A tryptophan sits at one side of the binding site on this target, a barstar (barnase inhibitor) domain-containing protein. Together with a leucine, a valine and a phenylalanine, it offers a nonpolar surface amid many acidic side chains.

Target sequence: MKNKIHYILKQNIDEILSSEDFVILFDGKKIRNKNELFSFLEETMDLPDSDNWSSLIDWLTDLSWLKADKYAFVFDNYNSFLADDFVSKELFLEILKEDVLPWWENDAKKYVVGGVAKSFQVYIIKND

Starting nanobody sequence: QWQLVESGGGLVQAGGSLRLSCTASGFLVSSLLMGWYRQTAGNEREWVAWIMRRGRLLYADSVKGRFTISRDNAKNTVYLQMNSLKPEDTAVYYCAALDLDSRSSNSATYWGQGTPVTVSS

Predicted starting complex, target first:
Amino acid sequence: MKNKIHYILKQNIDEILSSEDFVILFDGKKIRNKNELFSFLEETMDLPDSDNWSSLIDWLTDLSWLKADKYAFVFDNYNSFLADDFVSKELFLEILKEDVLPWWENDAKKYVVGGVAKSFQVYIIKND
Amino acid sequence: QWQLVESGGGLVQAGGSLRLSCTASGFLVSSLLMGWYRQTAGNEREWVAWIMRRGRLLYADSVKGRFTISRDNAKNTVYLQMNSLKPEDTAVYYCAALDLDSRSSNSATYWGQGTPVTVSS
Repeated sequence: MKNKIHYILKQNIDEILSSEDFVILFDGKKIRNKNELFSFLEETMDLPDSDNWSSLIDWLTDLSWLKADKYAFVFDNYNSFLADDFVSKELFLEILKEDVLPWWENDAKKYVVGGVAKSFQVYIIKND
Repeated sequence: QWQLVESGGGLVQAGGSLRLSCTASGFLVSSLLMGWYRQTAGNEREWVAWIMRRGRLLYADSVKGRFTISRDNAKNTVYLQMNSLKPEDTAVYYCAALDLDSRSSNSATYWGQGTPVTVSS
């Protein structure tokens, strides 16, 4: 299964997601900078004690405190997302694309004894 | 003890070029995100250029096509090549490093002391 970043229309999101998905909905209008992003993730994913980028990468490539096999990050109002903090916006998307998505697609299964692949998809809603 | 030391600033005519250097000690420039910021009097520091973890280069719109960021891992040094300079580029230029392990809410973890650049018309 290929994990990737998808660009979708808002009306199509309900057909794409299933009841088995652990869904995080990012409202770009409410997440303007790094601090707001980390607070949001702590609240919505119960992140253990994460307040820096390195810890965030570790937790998003762990997910063991969550009991889901399928994950979906859905971005609404993407143009507003981290609009006050462009470097953080680019870094977070790079982390998802280059660390998190490939890790769950292939690397956990290859490099961790007993590791399994997970579905982890990113959906960016167009027209925000 | 870590340190970032900038050099290469000075006075230059509009249309001219300068190359800024930033040498790190106490850590490897290859292990952190490295970038340049600038600050004019009475304003907040603004980002100029950034080297991302996997080597992707980012530039502010105001400098795209004129400035080039690079690094030399053997010399543990990051450069900012500034061409076609304009009076608007007059600022104090700061080398910056971002440690992904840092708890800081700031845009960068480590800062240099700054090197002044003046572009005369």

All structures and outcomes here are computed predictions, with no affinity measurements behind them. Numbering is sequential along each chain, not by an antibody scheme. Substitutions are always in the binder, and the residues they contact are the target's.

At the start, the binder's CDR3 loop meets target Asp51 through Ser54, while CDR2 reaches target Glu90, Leu91, Glu94, Glu98 and Asp99. Each variant is compared with the working design, the best so far, and its substitutions are kept only if it ranks higher.

## Variant 1

Met52Tyr and Arg53His replace a methionine lying against Glu90 and Leu91 and an arginine salt-bridged to Glu94 and Asp99. Leu98Met and Ser105Thr alter marginal contacts. The variant ranks far lower, with no reliable placement on the target. Lost charge pairing may contribute, but the four effects cannot be separated.

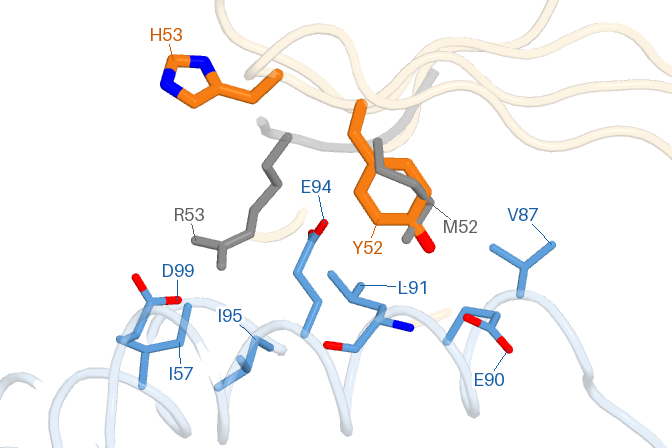
Met52Tyr and Arg53His overlaid on the earlier pose near target Glu90, Leu91, Glu94 and Asp99, with old side chains gray, new ones orange and target residues blue. Throughout, dashed lines are the polar contacts of just the one model drawn; the text goes by what most predictions agree on, which may be fewer bonds.

## Variant 2

Leu58Tyr enlarges a residue resting on Glu90, and Ser102Glu replaces one that grazes Lys34, Asp51 and Asn52. Predicted binding is sharply reduced, and no dependable complex emerges. One possibility is repulsion between the new glutamate and target Asp51.

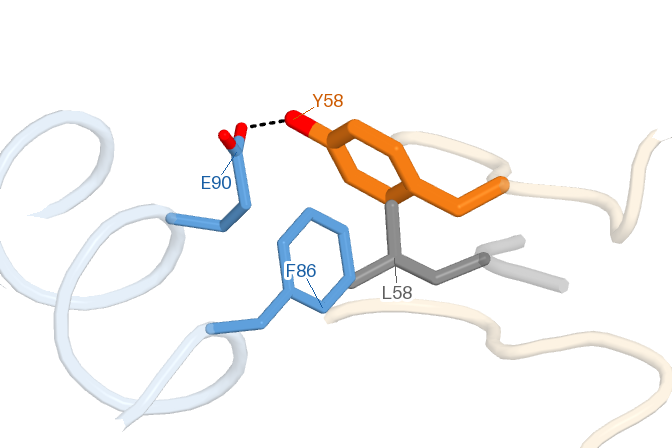
Leu58Tyr beside target Phe86 and Glu90.

## Variant 3

Met52Asp changes the contact with Glu90 and Leu91, and Leu98Tyr a glancing one with Trp53 and Leu91. Leu100Ile alters a residue backbone-bonded to Trp53 and Ser54, while Arg103Ile replaces Asp51's salt-bridge partner. This is a far poorer predicted binder, of uncertain orientation. Burying a carboxylate beside target Leu91 could be costly.

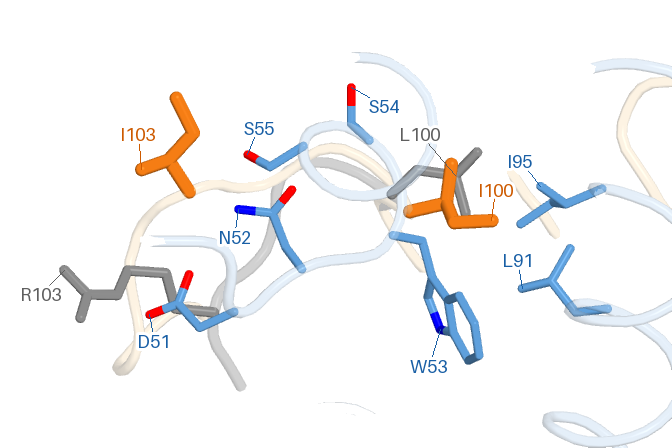
Leu100Ile and Arg103Ile overlaid on the earlier pose near target Asp51, Trp53 and Ser54.

## Variant 4

Arg56Thr replaces an arginine paired with Glu90, and Ser104Gln a serine with a backbone hydrogen bond to Lys34. Predicted binding is essentially unchanged. The Lys34 bond persists, and binder Thr56 hydrogen-bonds to Glu94, which loses its salt bridge to binder Arg53. Gains and losses may cancel.

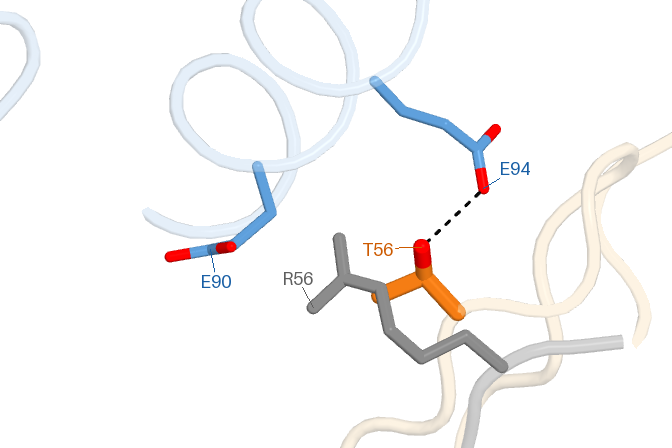
Arg56Thr with target Glu90 and Glu94.

## Variant 5

Arg54Tyr replaces a residue that lies against Glu98 and pairs with Asp99; Ser107Thr changes one without a steady contact. The variant ranks higher and becomes the working design. Binder Tyr54 rests on Glu94 and Glu98, hydrogen-bonds to Asp99 and makes a backbone hydrogen bond with Glu94. Binder Asn106 also gains bonds to Trp53 and Asp85. The ring may suit the glutamates' nonpolar stems, though its effect is not isolated.

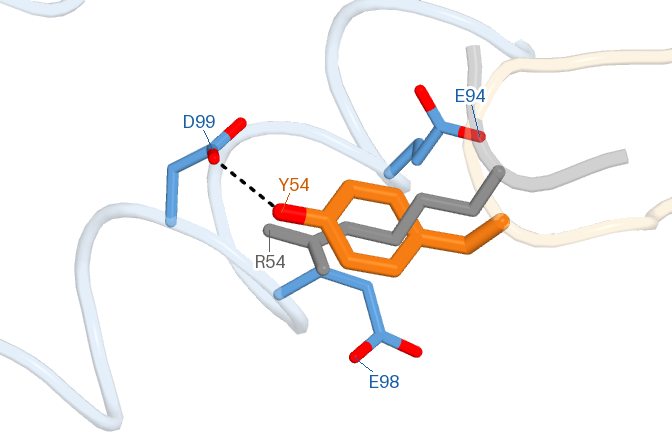
Arg54Tyr with target Glu94, Glu98 and Asp99.

## Variant 6

Arg56Glu and Leu58His change two neighbors of Glu90, Asp101Pro replaces a hydrogen-bond partner of Ser54, and Arg103Ser removes the charge facing Asp51. Together they are predicted to diminish binding greatly, leaving the pose unresolved. Plausibly, binder Glu56 repels target Glu90 while proline distorts CDR3.

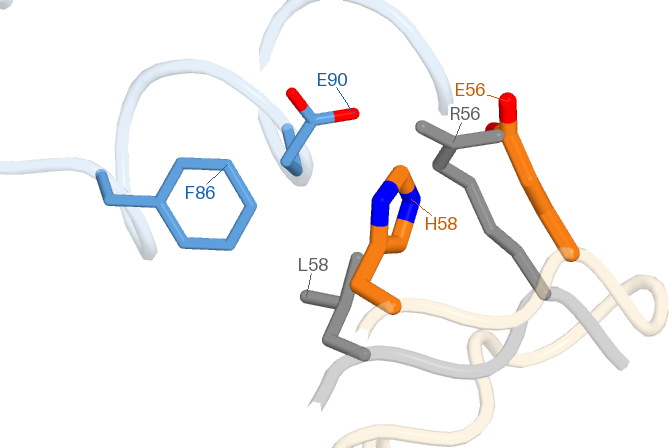
Leu58His and Arg56Glu near target Phe86 and Glu90.

## Variant 7

Met52Phe puts a ring where methionine touches Glu90, Leu91 and Glu94, and Ala108Val changes a residue with no lasting contact. Predicted binding is improved, and both are kept. Binder Phe52 retains those partners, binder Trp50 gains Phe86 and Val87, and binder Leu58 gains Phe86, although binder Asn106 loses its contacts. A rigid ring without a hydroxyl may fit the surface around Leu91 more snugly.

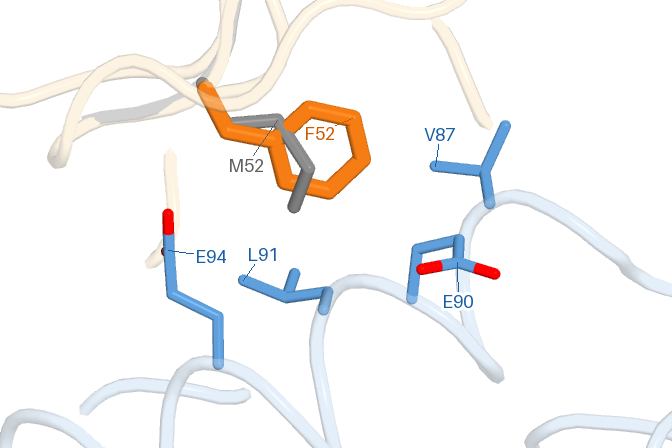
Met52Phe among target Val87, Glu90, Leu91 and Glu94.

## Variant 8

Leu33Val shortens a side chain touching Leu91, and Tyr54Arg restores arginine beside Glu98 and Asp99. Leu100Tyr enlarges the residue against Trp53 and Leu91, and Arg103Ser replaces Asp51's partner. The result ranks far lower and cannot be placed with confidence. Crowding at binder position 100 is one of several possible causes.

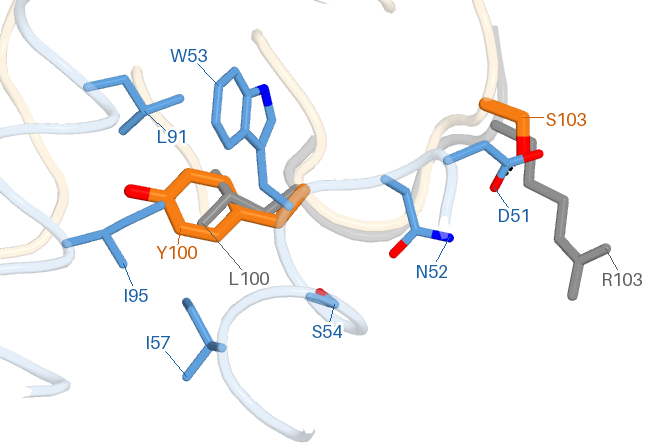
Leu100Tyr and Arg103Ser near target Asp51, Trp53 and Leu91.

## Variant 9

Arg53Thr replaces the arginine bridging Glu94 and Asp99, and Tyr54Leu the ring over Glu94 and Glu98. Predicted binding is greatly reduced, with no trustworthy pose. Losing both charge and ring probably leaves this acidic patch poorly matched.

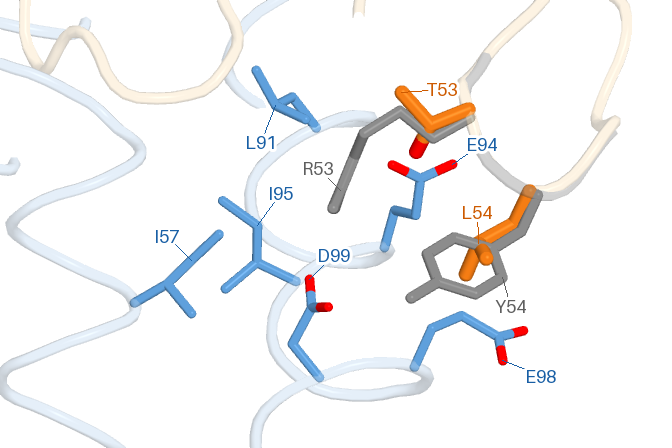
Arg53Thr and Tyr54Leu overlaid on the earlier pose near target Glu94, Glu98 and Asp99.

## Variant 10

Tyr54Phe removes the hydroxyl facing Asp99, and Arg56Ser the charge facing Glu90. Leu58Tyr enlarges a contact with Phe86 and Glu90, while Asn106Asp changes a residue now without a steady partner. This is a better predicted binder, and all four carry forward.

Binder Phe54 stays against Glu94 and Glu98, and binder Tyr58 adds a hydrogen bond to Glu90, perhaps compensating for the lost salt bridge. The other two make no stable contact. Leu58Tyr also appears in variant 2, so a group's outcome need not describe each member.

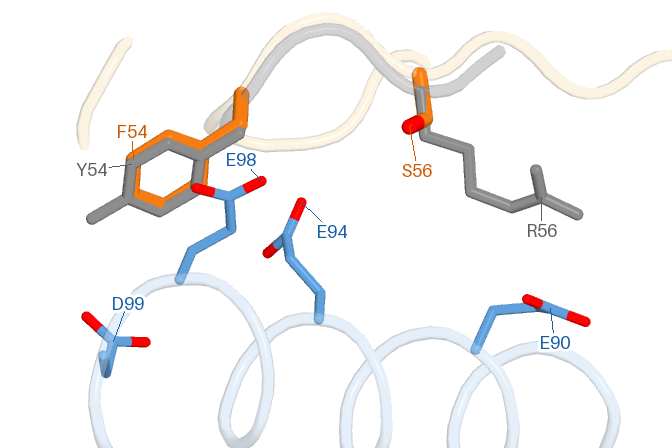
Tyr54Phe and Arg56Ser with target Glu90, Glu94, Glu98 and Asp99.

## Variant 11

Phe52Met, Phe54Tyr and Tyr58Leu return earlier residues to positions along Glu90, Glu94 and Glu98, and Arg103Thr changes Asp51's partner. The variant ranks lower. Binder Met52 loses Glu94, Leu58 lacks the Glu90 hydrogen bond, and Thr103 touches Asp51 without a salt bridge. The regained bond to Asp99 apparently cannot compensate.

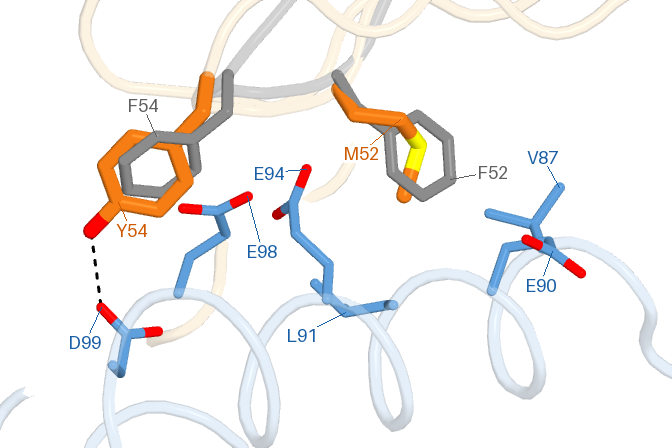
Phe52Met and Phe54Tyr near target Leu91, Glu94, Glu98 and Asp99.

## Variant 12

Tyr58Lys replaces the ring against Phe86 and Glu90, and Thr107Ser trims a residue now touching Val87. The pair is predicted to diminish binding. Binder Lys58 forms a salt bridge with Glu90, but Ser107 leaves target Val87 and binder Phe52 leaves Glu94. An exposed charge pair may be worth less than close packing.

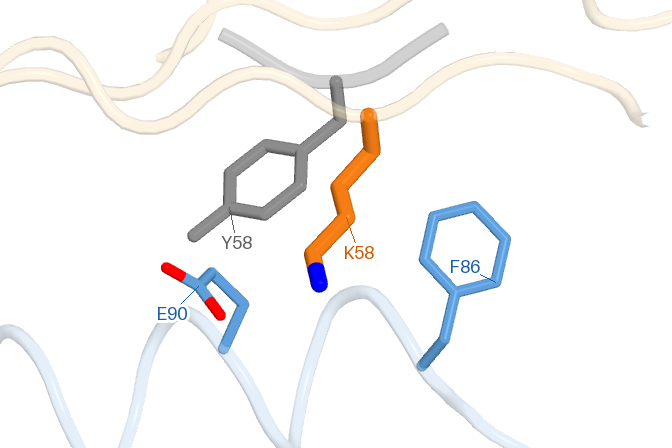
Tyr58Lys beside target Phe86 and Glu90.

## Variant 13

Arg53Tyr changes the partner of Glu94 and Asp99, and Asp101Leu a residue hydrogen-bonded to Asn52 and Ser54. A far poorer predicted binder results, with no convincing placement. Removing polar anchors from both loops is a likely cause.

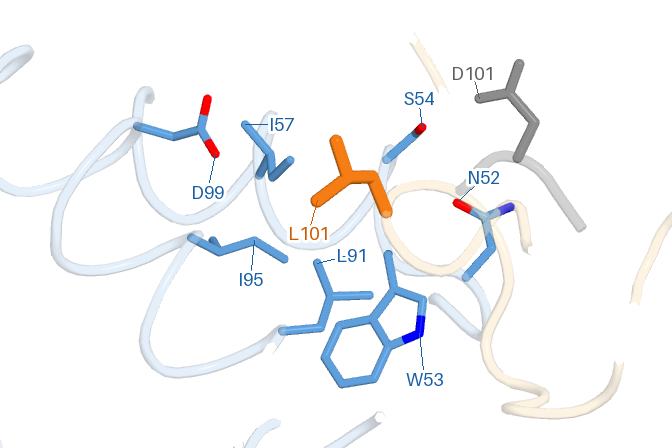
Asp101Leu overlaid on the earlier pose near target Asn52, Trp53 and Ser54.

## Variant 14

Trp50Leu shrinks the contact with Val87, and Phe54Arg replaces the ring on Glu94 and Glu98. Leu98Tyr enlarges a residue skimming Trp53, Val87 and Leu91, while Arg103Gly removes Asp51's partner. The variant ranks far lower. Yet binder Arg54 pairs with Asp99, and binder Tyr98 hydrogen-bonds to Lys34 and Trp53. Packing lost at target Val87, Leu91 and Asp51 may outweigh these new bonds.

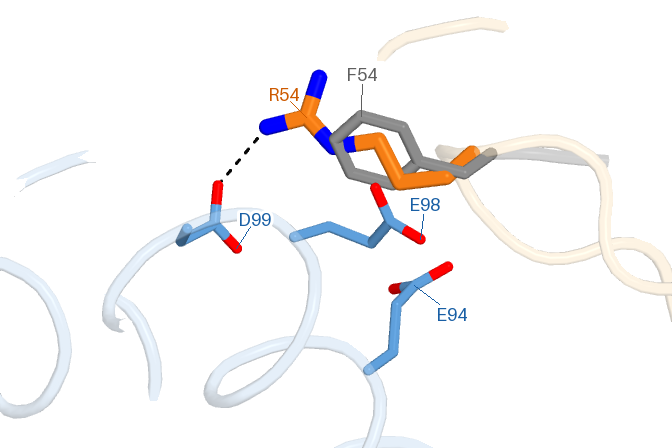
Phe54Arg with target Glu94, Glu98 and Asp99.

## Variant 15

Phe52Leu replaces the ring over Glu90, Leu91 and Glu94. Asp101Asn and Arg103Thr neutralize residues facing Asn52, Ser54 and Asp51, and Thr109His changes one with no regular partner. Predicted binding is strongly reduced. Binder Leu52 and Leu100 both lose Leu91, and CDR3 loses backbone hydrogen bonds to Asn52 and Ser54, suggesting a looser interface core.

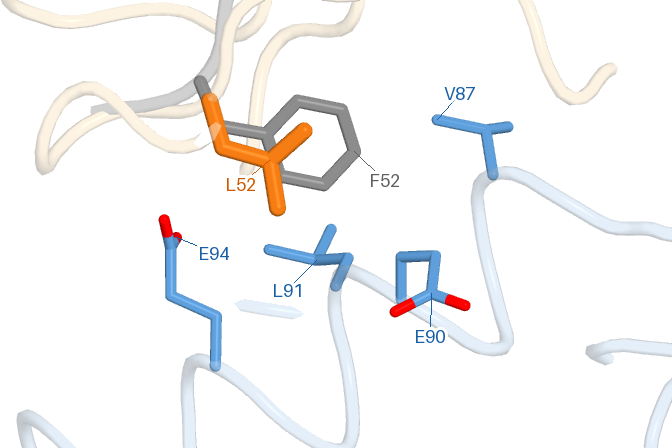
Phe52Leu among target Val87, Glu90, Leu91 and Glu94.

## Variant 16

Leu33Pro changes a contact with Leu91, Leu32Val and Met34Ile alter neighbors lacking steady contacts, and Arg103Thr replaces Asp51's partner. Predicted binding is about the same, so the working design stands. Binder Pro33 only brushes Leu91, but binder Leu98 now rests against it, possibly compensating. Binder Thr103 still touches Asp51, suggesting that this salt bridge is dispensable here.

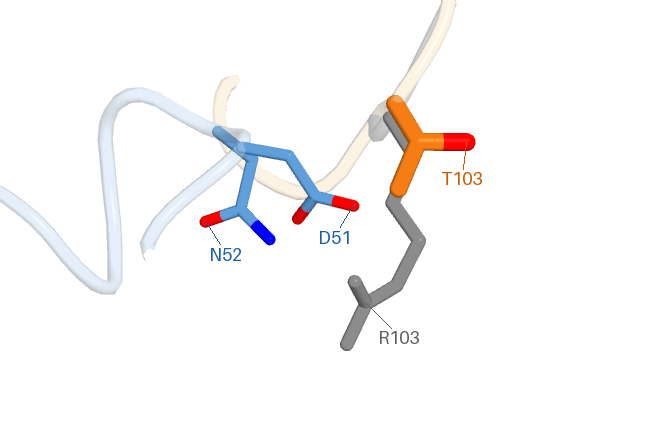
Arg103Thr beside target Asp51 and Asn52.

## What the target favors

Variant 10 is the best overall and ranks far higher than the start, with a confidently predicted interface. It carries Met52Phe, Arg54Phe, Arg56Ser, Leu58Tyr, Asn106Asp, Ser107Thr and Ala108Val.

Final sequence: QWQLVESGGGLVQAGGSLRLSCTASGFLVSSLLMGWYRQTAGNEREWVAWIFRFGSLYYADSVKGRFTISRDNAKNTVYLQMNSLKPEDTAVYYCAALDLDSRSSDTVTYWGQGTPVTVSS

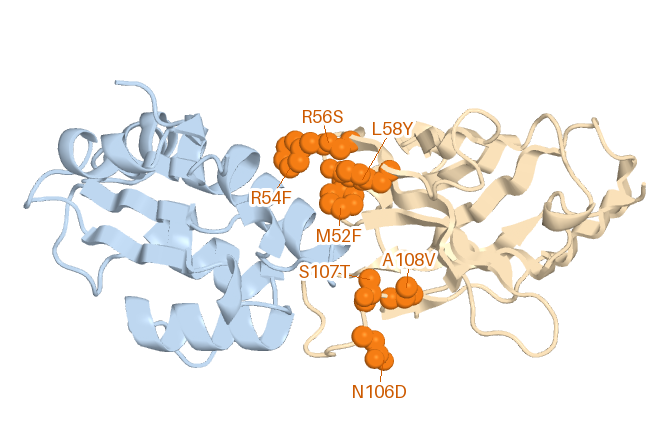
The final complex, with the target pale blue, the binder pale orange and side chains differing from the start as orange spheres.

Despite the site's acidity, the predictions favor an aromatic CDR2: phenylalanine at binder position 52 over target Leu91, a ring at 54 along Glu94 and Glu98, and tyrosine at 58 against Phe86 and Glu90. Positive charge appears most useful at 53, facing Glu94 and Asp99, while the arginines at 56 and 103 seem replaceable. The predictions also favor keeping binder Trp50 on target Val87, Leu100 against target Trp53 and Leu91, and Asp101 bonded to target Asn52 and Ser54.

They disfavor replacing binder residues 53, 100 or 101, shrinking the ring at 52, placing new acids near target Asp51 or Glu90, and trading packing for salt bridges. Because every variant combines substitutions, each preference remains an inference.